A nanobody against a MoaF-like protein

The starting design was a nanobody of 112 residues, modelled against strands and adjoining loops of a MoaF-like domain-containing protein from Actinomycetes. Its structures were computed rather than measured, as was every judgment of whether a change strengthened, weakened or preserved binding.

Target: MTGNGFAPPPQNDKIGGPSTTELAGTVIEYTYSTGNRYRMEFDPQTLTFHLLEGSAPPHTVTLPYRARLIRCELYLVTWIVKPGIHVTLLVDLAERLVHVSAMMPPNQWEFFDLGHISVVQLPEESHL

Starting nanobody: EVQLVESGGGLVQAGGSLRLSCVASGITIDDNLLAWYRQPPGNERDWVATIFWEFTNYADSVKGRFTVSRDNAKNTLYLQMNSLEPEDTATYYCWDYDYDIWGQGTLVTVSS

In silico complex, binder last:
């Protein structure tokens, strides 16, 4: 019985390998070569993205994601929109790049591009 | 053949409520990313709310007053608008991101 609203696909602990939530509290803004500019905000189990400028009407979406730390400041991030449509990003905070490989609606066309990060906000450190 | 049709607009006094409907035909809206926009008279079209699965997002100006929902059995997207203000006066449009289609709009007028 589904009751939490986190993900469309069934949960499967054996898929995906080790994951991380350390992007939680991070905000990035980045622009693809298409001119589409996004703001992306990470929470532990969901992300929220905002299309700020581009060819589609501006909008905000929250959805569940998975992330894996590849190496310091480099993350693989993925989410599923629906069966056959998904997005994979390589978020490179060190080089301020976002690499995307996605199958997009309509007609499940391939989006393969490189975005440049213009804003990085990291989680505030909690110190006494 | 593929259409979104909004309804439920009209004249309402400030503080009142309306529920807008957006009925899809020729497609199913199931798990699509769906949104409401509005265009105030003489202004650009503004984003109002988005629904994807159980996740909803709202523009700051409507948060706490508007609720977006869907009924997949009726192939219908809804916008419940409460505590309406004169600034909510606009033509309201629904949008299906997956198919990139718009409805024709329904006019909401909020009088003071």
């Amino acid at each position: 019985m589904t009751g939490n609203g986190f993900a469309p696909p069934p949960q499967n602990d054996k898929i995906g390998g080790p994951s991380t939530t350390e992007l939680a509290g991070t905000v990035i803004e980045y622009t693809y070569s298409t001119g589409n500019r996004y703001r992306m905000e990470f929470d532990p189990q969901t992300l929220t993205f905002h299309l700020l400028e581009g060819s589609a009407p501006p909008h905000t979406v929250t959805l569940p994601y998975r992330a894996r730390l590849i190496r310091c400041e480099l993350y693989l991030v993925t989410w599923i929109v629906k069966p056959g449509i998904h997005v994979t990003l390589l978020v490179d905070l060190a080089e301020r790049l976002v690499h995307v490989s996605a199958m997009m609606p309509p007609n499940q066309w391939e989006f393969f591009d490189l975005g440049h990060i213009s804003v990085v906000q990291l989680p505030e450190e909690s110190h006494l | 053949e593929v259409q979104l049709v909004e309804s439920g607009g009209g004249l309402v006094q400030a503080g009142g409520s309306l529920r807008l409907s957006c009925v899809a035909s020729g497609i199913t809206i199931d798990d699509n990313l769906l949104a409401w926009y509005r265009q105030p008279p003489g202004n650009e079209r503004d984003w109002v709310a988005t629904i994807f699965w159980e996740f909803t997002n709202y523009a700051d100006s409507v948060k706490g007053r508007f609720t977006v929902s869907r009924d997949n059995a009726k192939n219908t997207l809804y916008l419940q608008m409460n505590s309406l203000e004169p600034e909510d006066t606009a033509t309201y449009y629904c949008w299906d991101y997956d198919y990139d289609i718009w409805g024709q709009g329904t006019l909401v007028t909020v009088s003071s």

With both chains numbered sequentially, the binder's W47, T50, F55 and N57 lay along the target strand from H59 to P64, while its L33 and F52 met target V61 and V81, respectively. Binder Y37, W95 and W102 gathered around target P57, Y97 touched target P105, and N32 and D98 engaged target K82. Each variant was compared with the best design so far, its parent.

The first variant was F52Y/D100F. In CDR2, F52 had rested against target L63 and V81; in CDR3, D100 had made no lasting contact. The variant outperformed the starting design in silico and became the parent. Y52 kept the ring contacts and added hydrogen bonds to the backbone of target I80 and V81, while F100 settled against target A56, P105 and P106. Either change could have helped, and this comparison did not separate them.

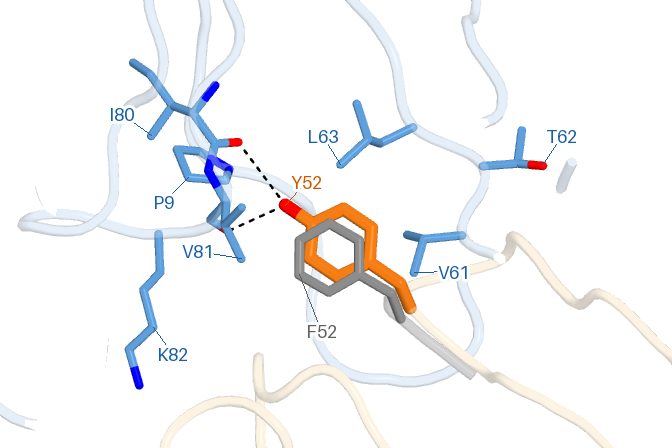
F52Y near target L63, I80 and V81, with the old side chain gray, the new one orange and target residues blue. In every panel, a dashed line is a polar contact in that particular model; the discussion ignores those that don't recur across predictions.

D30S changed a CDR1 aspartate that had no persistent contact with the target. It outperformed the parent in silico and was kept. Serine made no such contact either, so the interface offered no explanation.

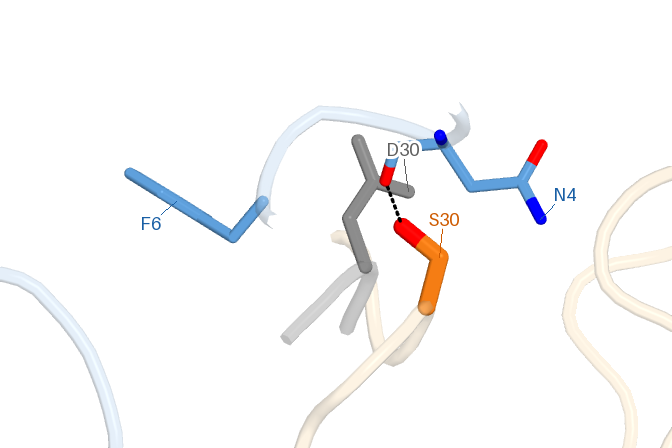
D30S with target N4 and F6.

F100G removed the CDR3 ring that lay against target A56, P105 and P106. In silico, the variant underperformed. Glycine reached none of these residues, and binder D98 lost touch with target I85. Proline rings offer a good nonpolar surface for an aromatic side chain, and leaving them uncovered probably accounted for the decline.

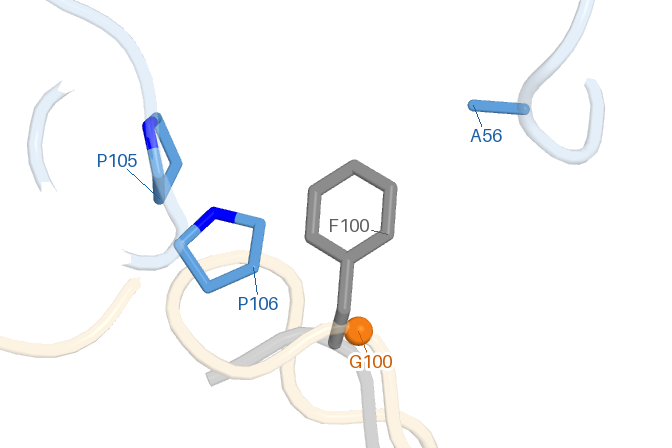
F100G beside target A56, P105 and P106.

T28D/W53L/D98V altered all three CDRs. T28 had been essentially free of the target, W53 had touched target F6, and D98 had lain against target K82 and I85, forming a salt bridge with the lysine. The combination outperformed its parent in silico and replaced it. D28 only grazed K82, L53 met target P64, and V98 kept the contacts with K82 and I85 without the charge pair. The gain could not be assigned to any one change.

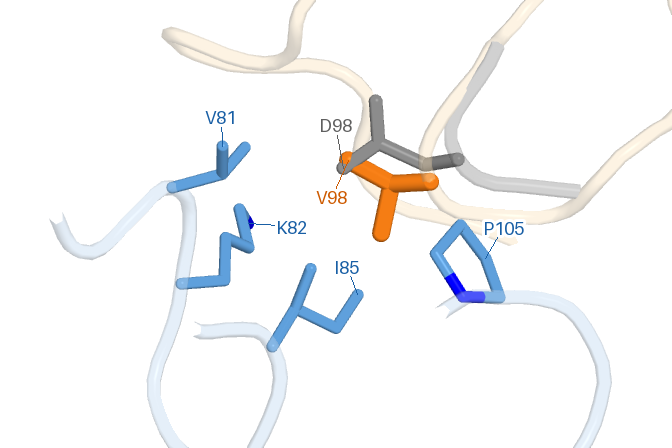
D98V among target V81, K82, I85 and P105.

Next came N32D/L33I/Y52V. In CDR1, N32 had hydrogen-bonded to target K82 and L33 had touched target V61; Y52 had contacted target L63, P64 and V81 and bonded to the backbone of I80 and V81. This variant underperformed in silico. D32 gained a salt bridge with K82 and I33 reached V81 as well as V61, but V52 merely brushed the strand. Losing the tyrosine's ring and hydroxyl may have outweighed those additions.

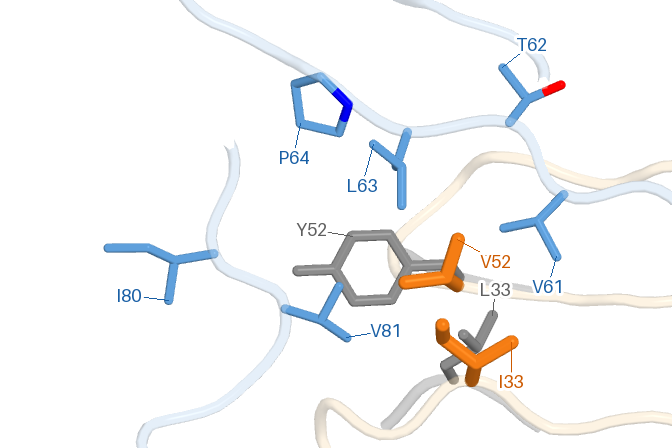
Y52V and L33I near target V61, L63 and V81.

V98D restored the original aspartate in place of a valine that touched target K82 and I85. The reversion underperformed the parent in silico. Aspartate retained both partners and recovered the salt bridge, which evidently was not enough. A charged group pays a price for shedding water, and on so short a side chain it may have sat too near the nonpolar I85.

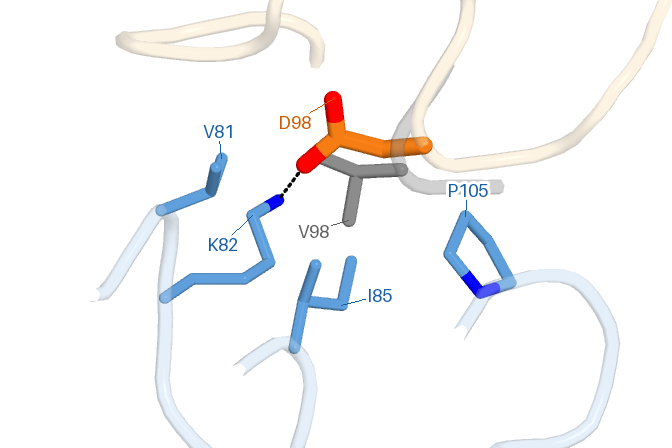
V98D among target V81, K82, I85 and P105.

V98E replaced the same valine, against target K82 and I85, with glutamate. In silico it outperformed the parent, and it was carried forward. E98 touched both residues and formed the salt bridge, while binder Y37 regained a backbone hydrogen bond to target P58. Aspartate had made the same kinds of local contact, so length was the likely difference: an extra methylene could offer I85 more nonpolar surface and let the charge meet K82 more comfortably.

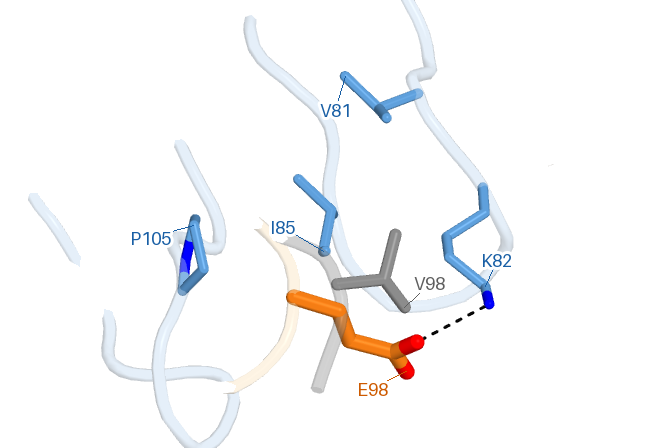
V98E among target V81, K82, I85 and P105.

L33E put an acid in place of the CDR1 leucine, which now rested on target V61 and V81. The variant underperformed in silico by a wide margin. E33 formed a hydrogen bond with target H59 and still touched V61, but no longer V81, and binder Y97 lost both V81 and P105 of the target. The new bond probably could not repay the cost of placing a charge beside the valines.

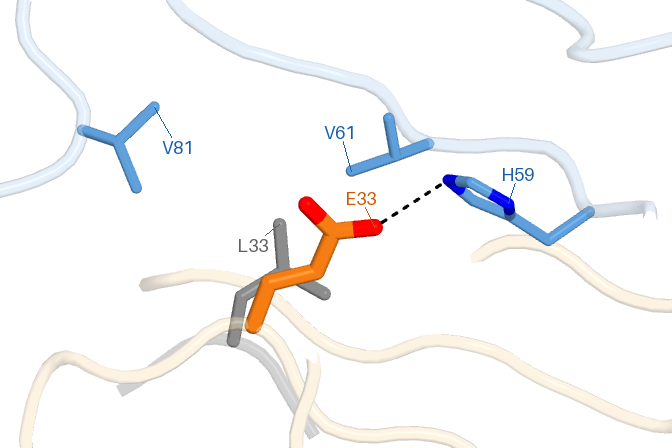
L33E with target H59, V61 and V81.

L53Y enlarged a CDR2 residue that by then only skimmed target P64. The variant performed on a par with the parent in silico, and leucine stayed. Tyrosine reached target F6 instead, a contact that apparently brought no net benefit.

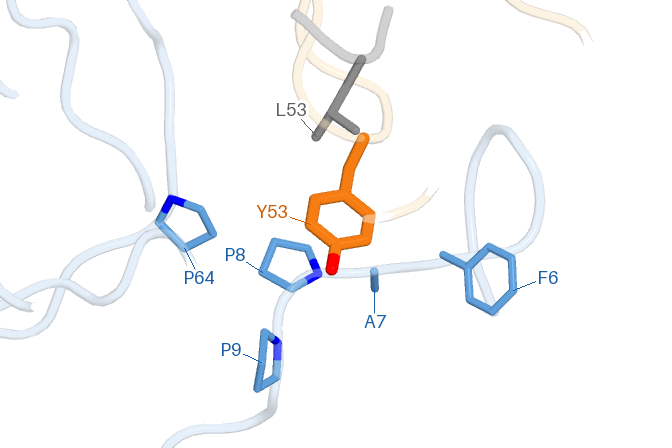
L53Y near target F6 and P64.

In N32L/L53F/F100L, the replaced residues were the asparagine bonded to target K82, the leucine at the edge of target P64, and the phenylalanine covering target A56, P57, P105 and P106. The result greatly underperformed in silico. L32 lost the hydrogen bond and L100 kept only P106, while F53 found target F6 and A7 and binder D31 paired with K82. The losses at positions 32 and 100 were plausible causes, though their shares were unresolved.

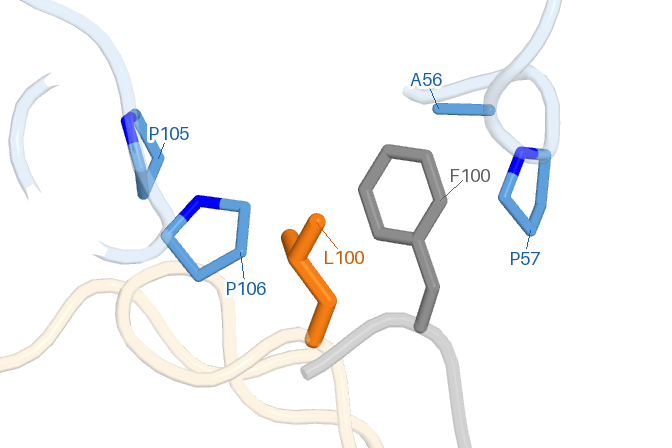
F100L beside target A56, P57, P105 and P106.

N32R/L33I/N57R followed. N32 had bonded to target K82, L33 had lain on target V61 and V81, and N57 in CDR2 had touched target T60 while hydrogen-bonding to T62. In silico, the variant heavily underperformed its parent. I33 preserved the valine contacts, but R32 brought a positive charge close to K82, and R57 lay against the threonines without the hydrogen bond. Repulsion and the missing bond may both have contributed.

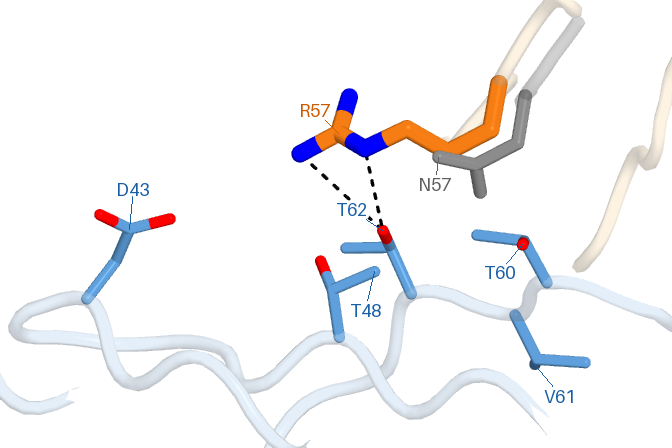
N57R near target T48, T60 and T62.

F55M/W95T exchanged two aromatic residues: F55 in CDR2, spread over target T46, T62, L63 and P64, and W95 in CDR3, against target P57. The pair underperformed sharply in silico. M55 retained the same partners, but T95 fell out of contact and the nanobody shifted, losing the backbone hydrogen bonds from its Y37 to target P58 and its Y52 to target V81. The tryptophan may have helped seat the binder, although an effect of the methionine could not be excluded.

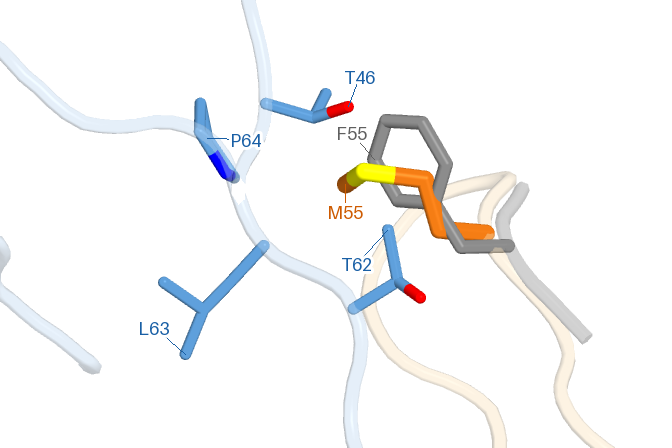
F55M against target T46, T62, L63 and P64.

N57R was then tested alone, replacing the asparagine that touched target T60 and bonded to T62. It substantially underperformed the parent in silico. The complex could not be placed reliably, leaving no new contacts to interpret. A long, charged side chain was presumably a poor substitute for a compact amide against this strand.

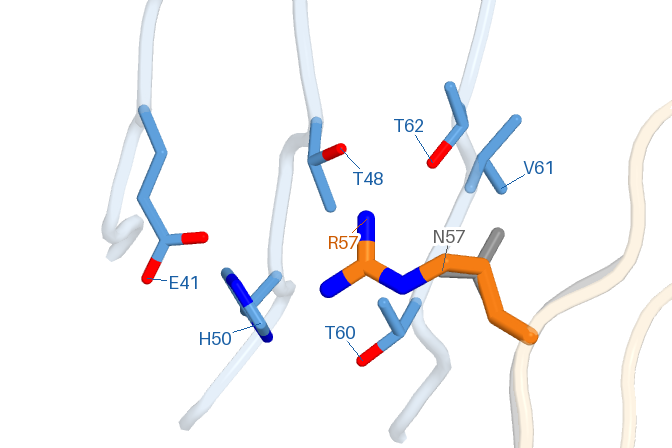
N57R with target T60 and T62, the variant overlaid on the parent's pose.

Y52F/N57M changed the tyrosine that lay on target L63 and V81 and bonded to the V81 backbone, along with the asparagine at target T60 and T62. This variant underperformed severely in silico, and its binding mode was uncertain. Neither replacement could supply the polar group of the original. Since the starting design had held a pose with F52, suspicion fell more on position 57, without proof.

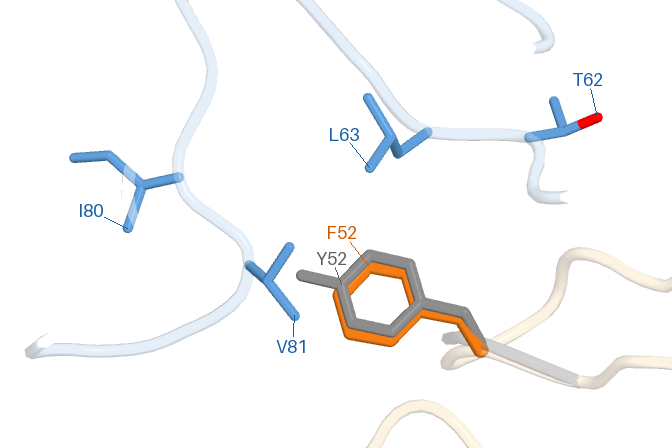
Y52F near target L63, I80 and V81, the variant overlaid on the parent's pose.

F100D returned the starting residue to the site where phenylalanine covered target A56, P57, P105 and P106. It underperformed in silico. Aspartate touched only P106, and binder W95 lost its contact with target P57. Together with the glycine variant, this suggested that the ring was valuable in its own right, probably because it could span both proline-rich loops.

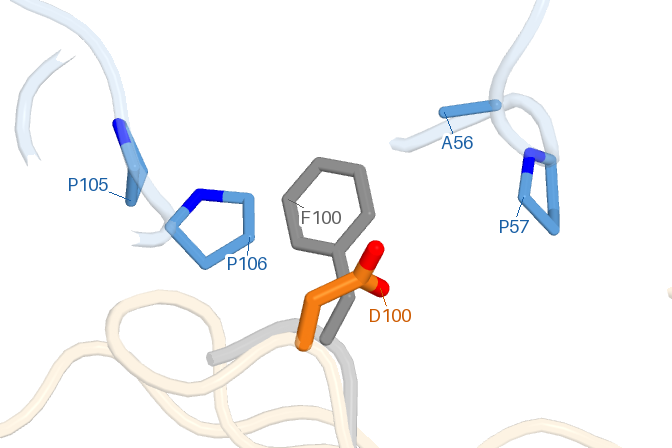
F100D beside target A56, P57, P105 and P106.

L33S/L53M replaced the leucine on target V61 and V81 and the one glancing off target P64. In silico the variant underperformed markedly, and no dependable arrangement of the complex emerged. Position 53 had tolerated tyrosine whereas position 33 had fared poorly with glutamate, so the small, polar serine was the likelier cause, though it was not tested alone.

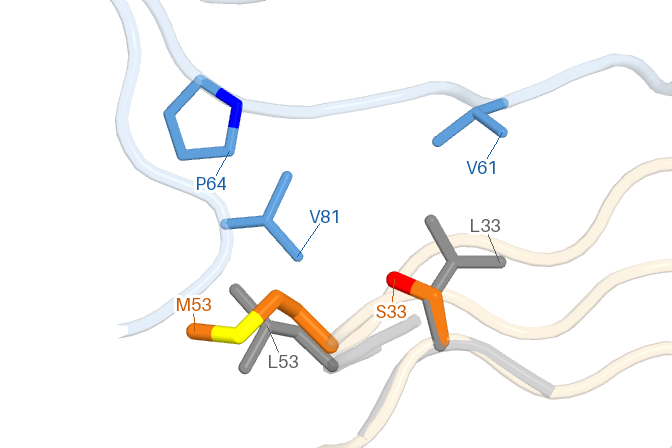
L53M and L33S with target V61, P64 and V81, the variant overlaid on the parent's pose.

Y52L substituted an aliphatic side chain for the tyrosine that contacted target L63 and V81 and bonded to the V81 backbone. The variant underperformed its parent in silico, and by a large amount. Leucine kept the nonpolar contact with V81 but lost L63 and the hydrogen bond. Hydrophobicity alone seemed insufficient here, where the ring's reach, its hydroxyl or both appeared to matter.

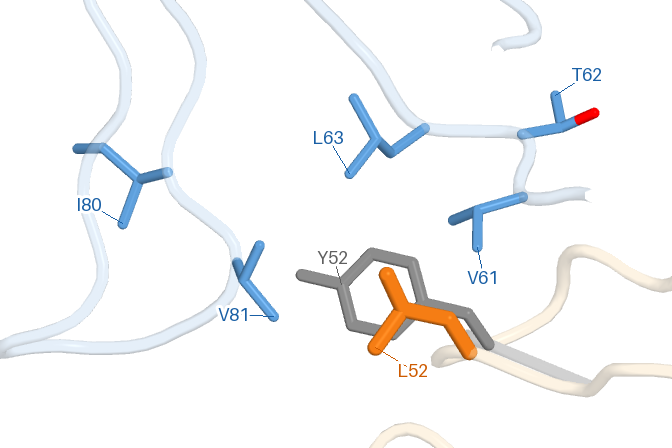
Y52L near target L63, I80 and V81.

N57A shortened the asparagine at target T60 and T62 to a methyl group. It too underperformed drastically in silico, with no trustworthy placement on the target. Because small and large replacements alike had fared poorly, crowding alone was an unlikely explanation. None had been seen to reproduce the amide's hydrogen bond to T62.

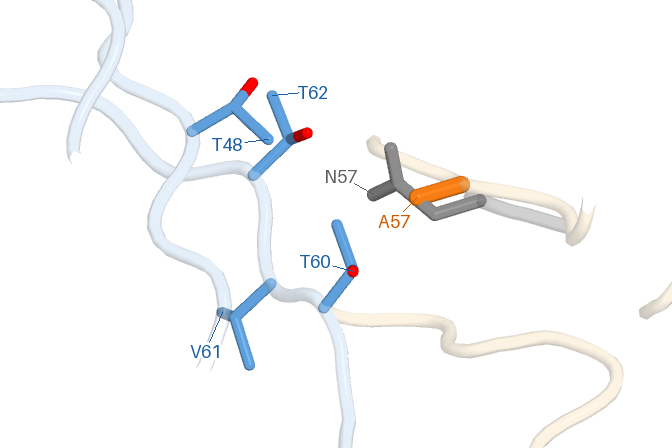
N57A with target T60 and T62, the variant overlaid on the parent's pose.

The best design overall was the V98E variant, which differed from the start by T28D/D30S/F52Y/W53L/D98E/D100F. It far outperformed the starting design in silico, and its interface was predicted with confidence.

Final nanobody: EVQLVESGGGLVQAGGSLRLSCVASGIDISDNLLAWYRQPPGNERDWVATIYLEFTNYADSVKGRFTVSRDNAKNTLYLQMNSLEPEDTATYYCWDYEYFIWGQGTLVTVSS

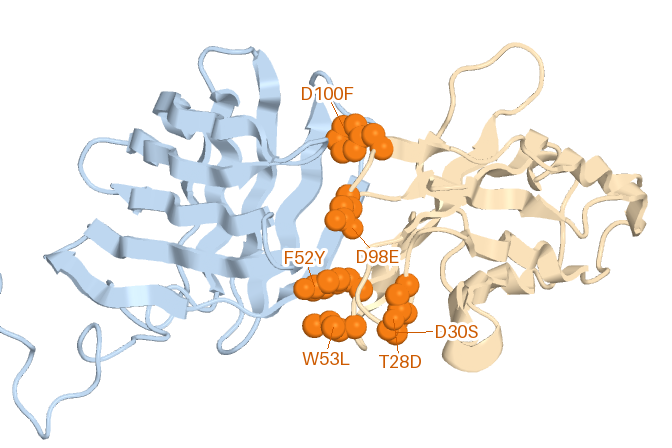
The final complex, with the target pale blue, the binder pale orange and side chains that differ from the start as orange spheres.

The predictions favored a binder that covered this target's nonpolar patches and supplied well-placed polar partners between them. Binder position 57 called for asparagine to bond with target T62, and position 52 for tyrosine to span target L63 and V81 and reach the backbone. Position 33 suited a nonpolar residue such as leucine over target V61 and V81, and position 100 an aromatic ring across the target's prolines. At position 98, glutamate served target K82 and I85 better than valine, and valine better than aspartate.

The models also supported keeping binder N32, F55 and W95, although these were changed only in combinations. Binder Y37, W47, T50, Y97 and W102 contributed contacts but were never varied, and position 53 allowed some latitude. The predictions argued against charge beside the target's valines, a positive residue near its K82, and smaller side chains at binder positions 52 and 100. An added salt bridge or hydrogen bond did not by itself make a better predicted binder; the side chain carrying it also had to suit its surroundings.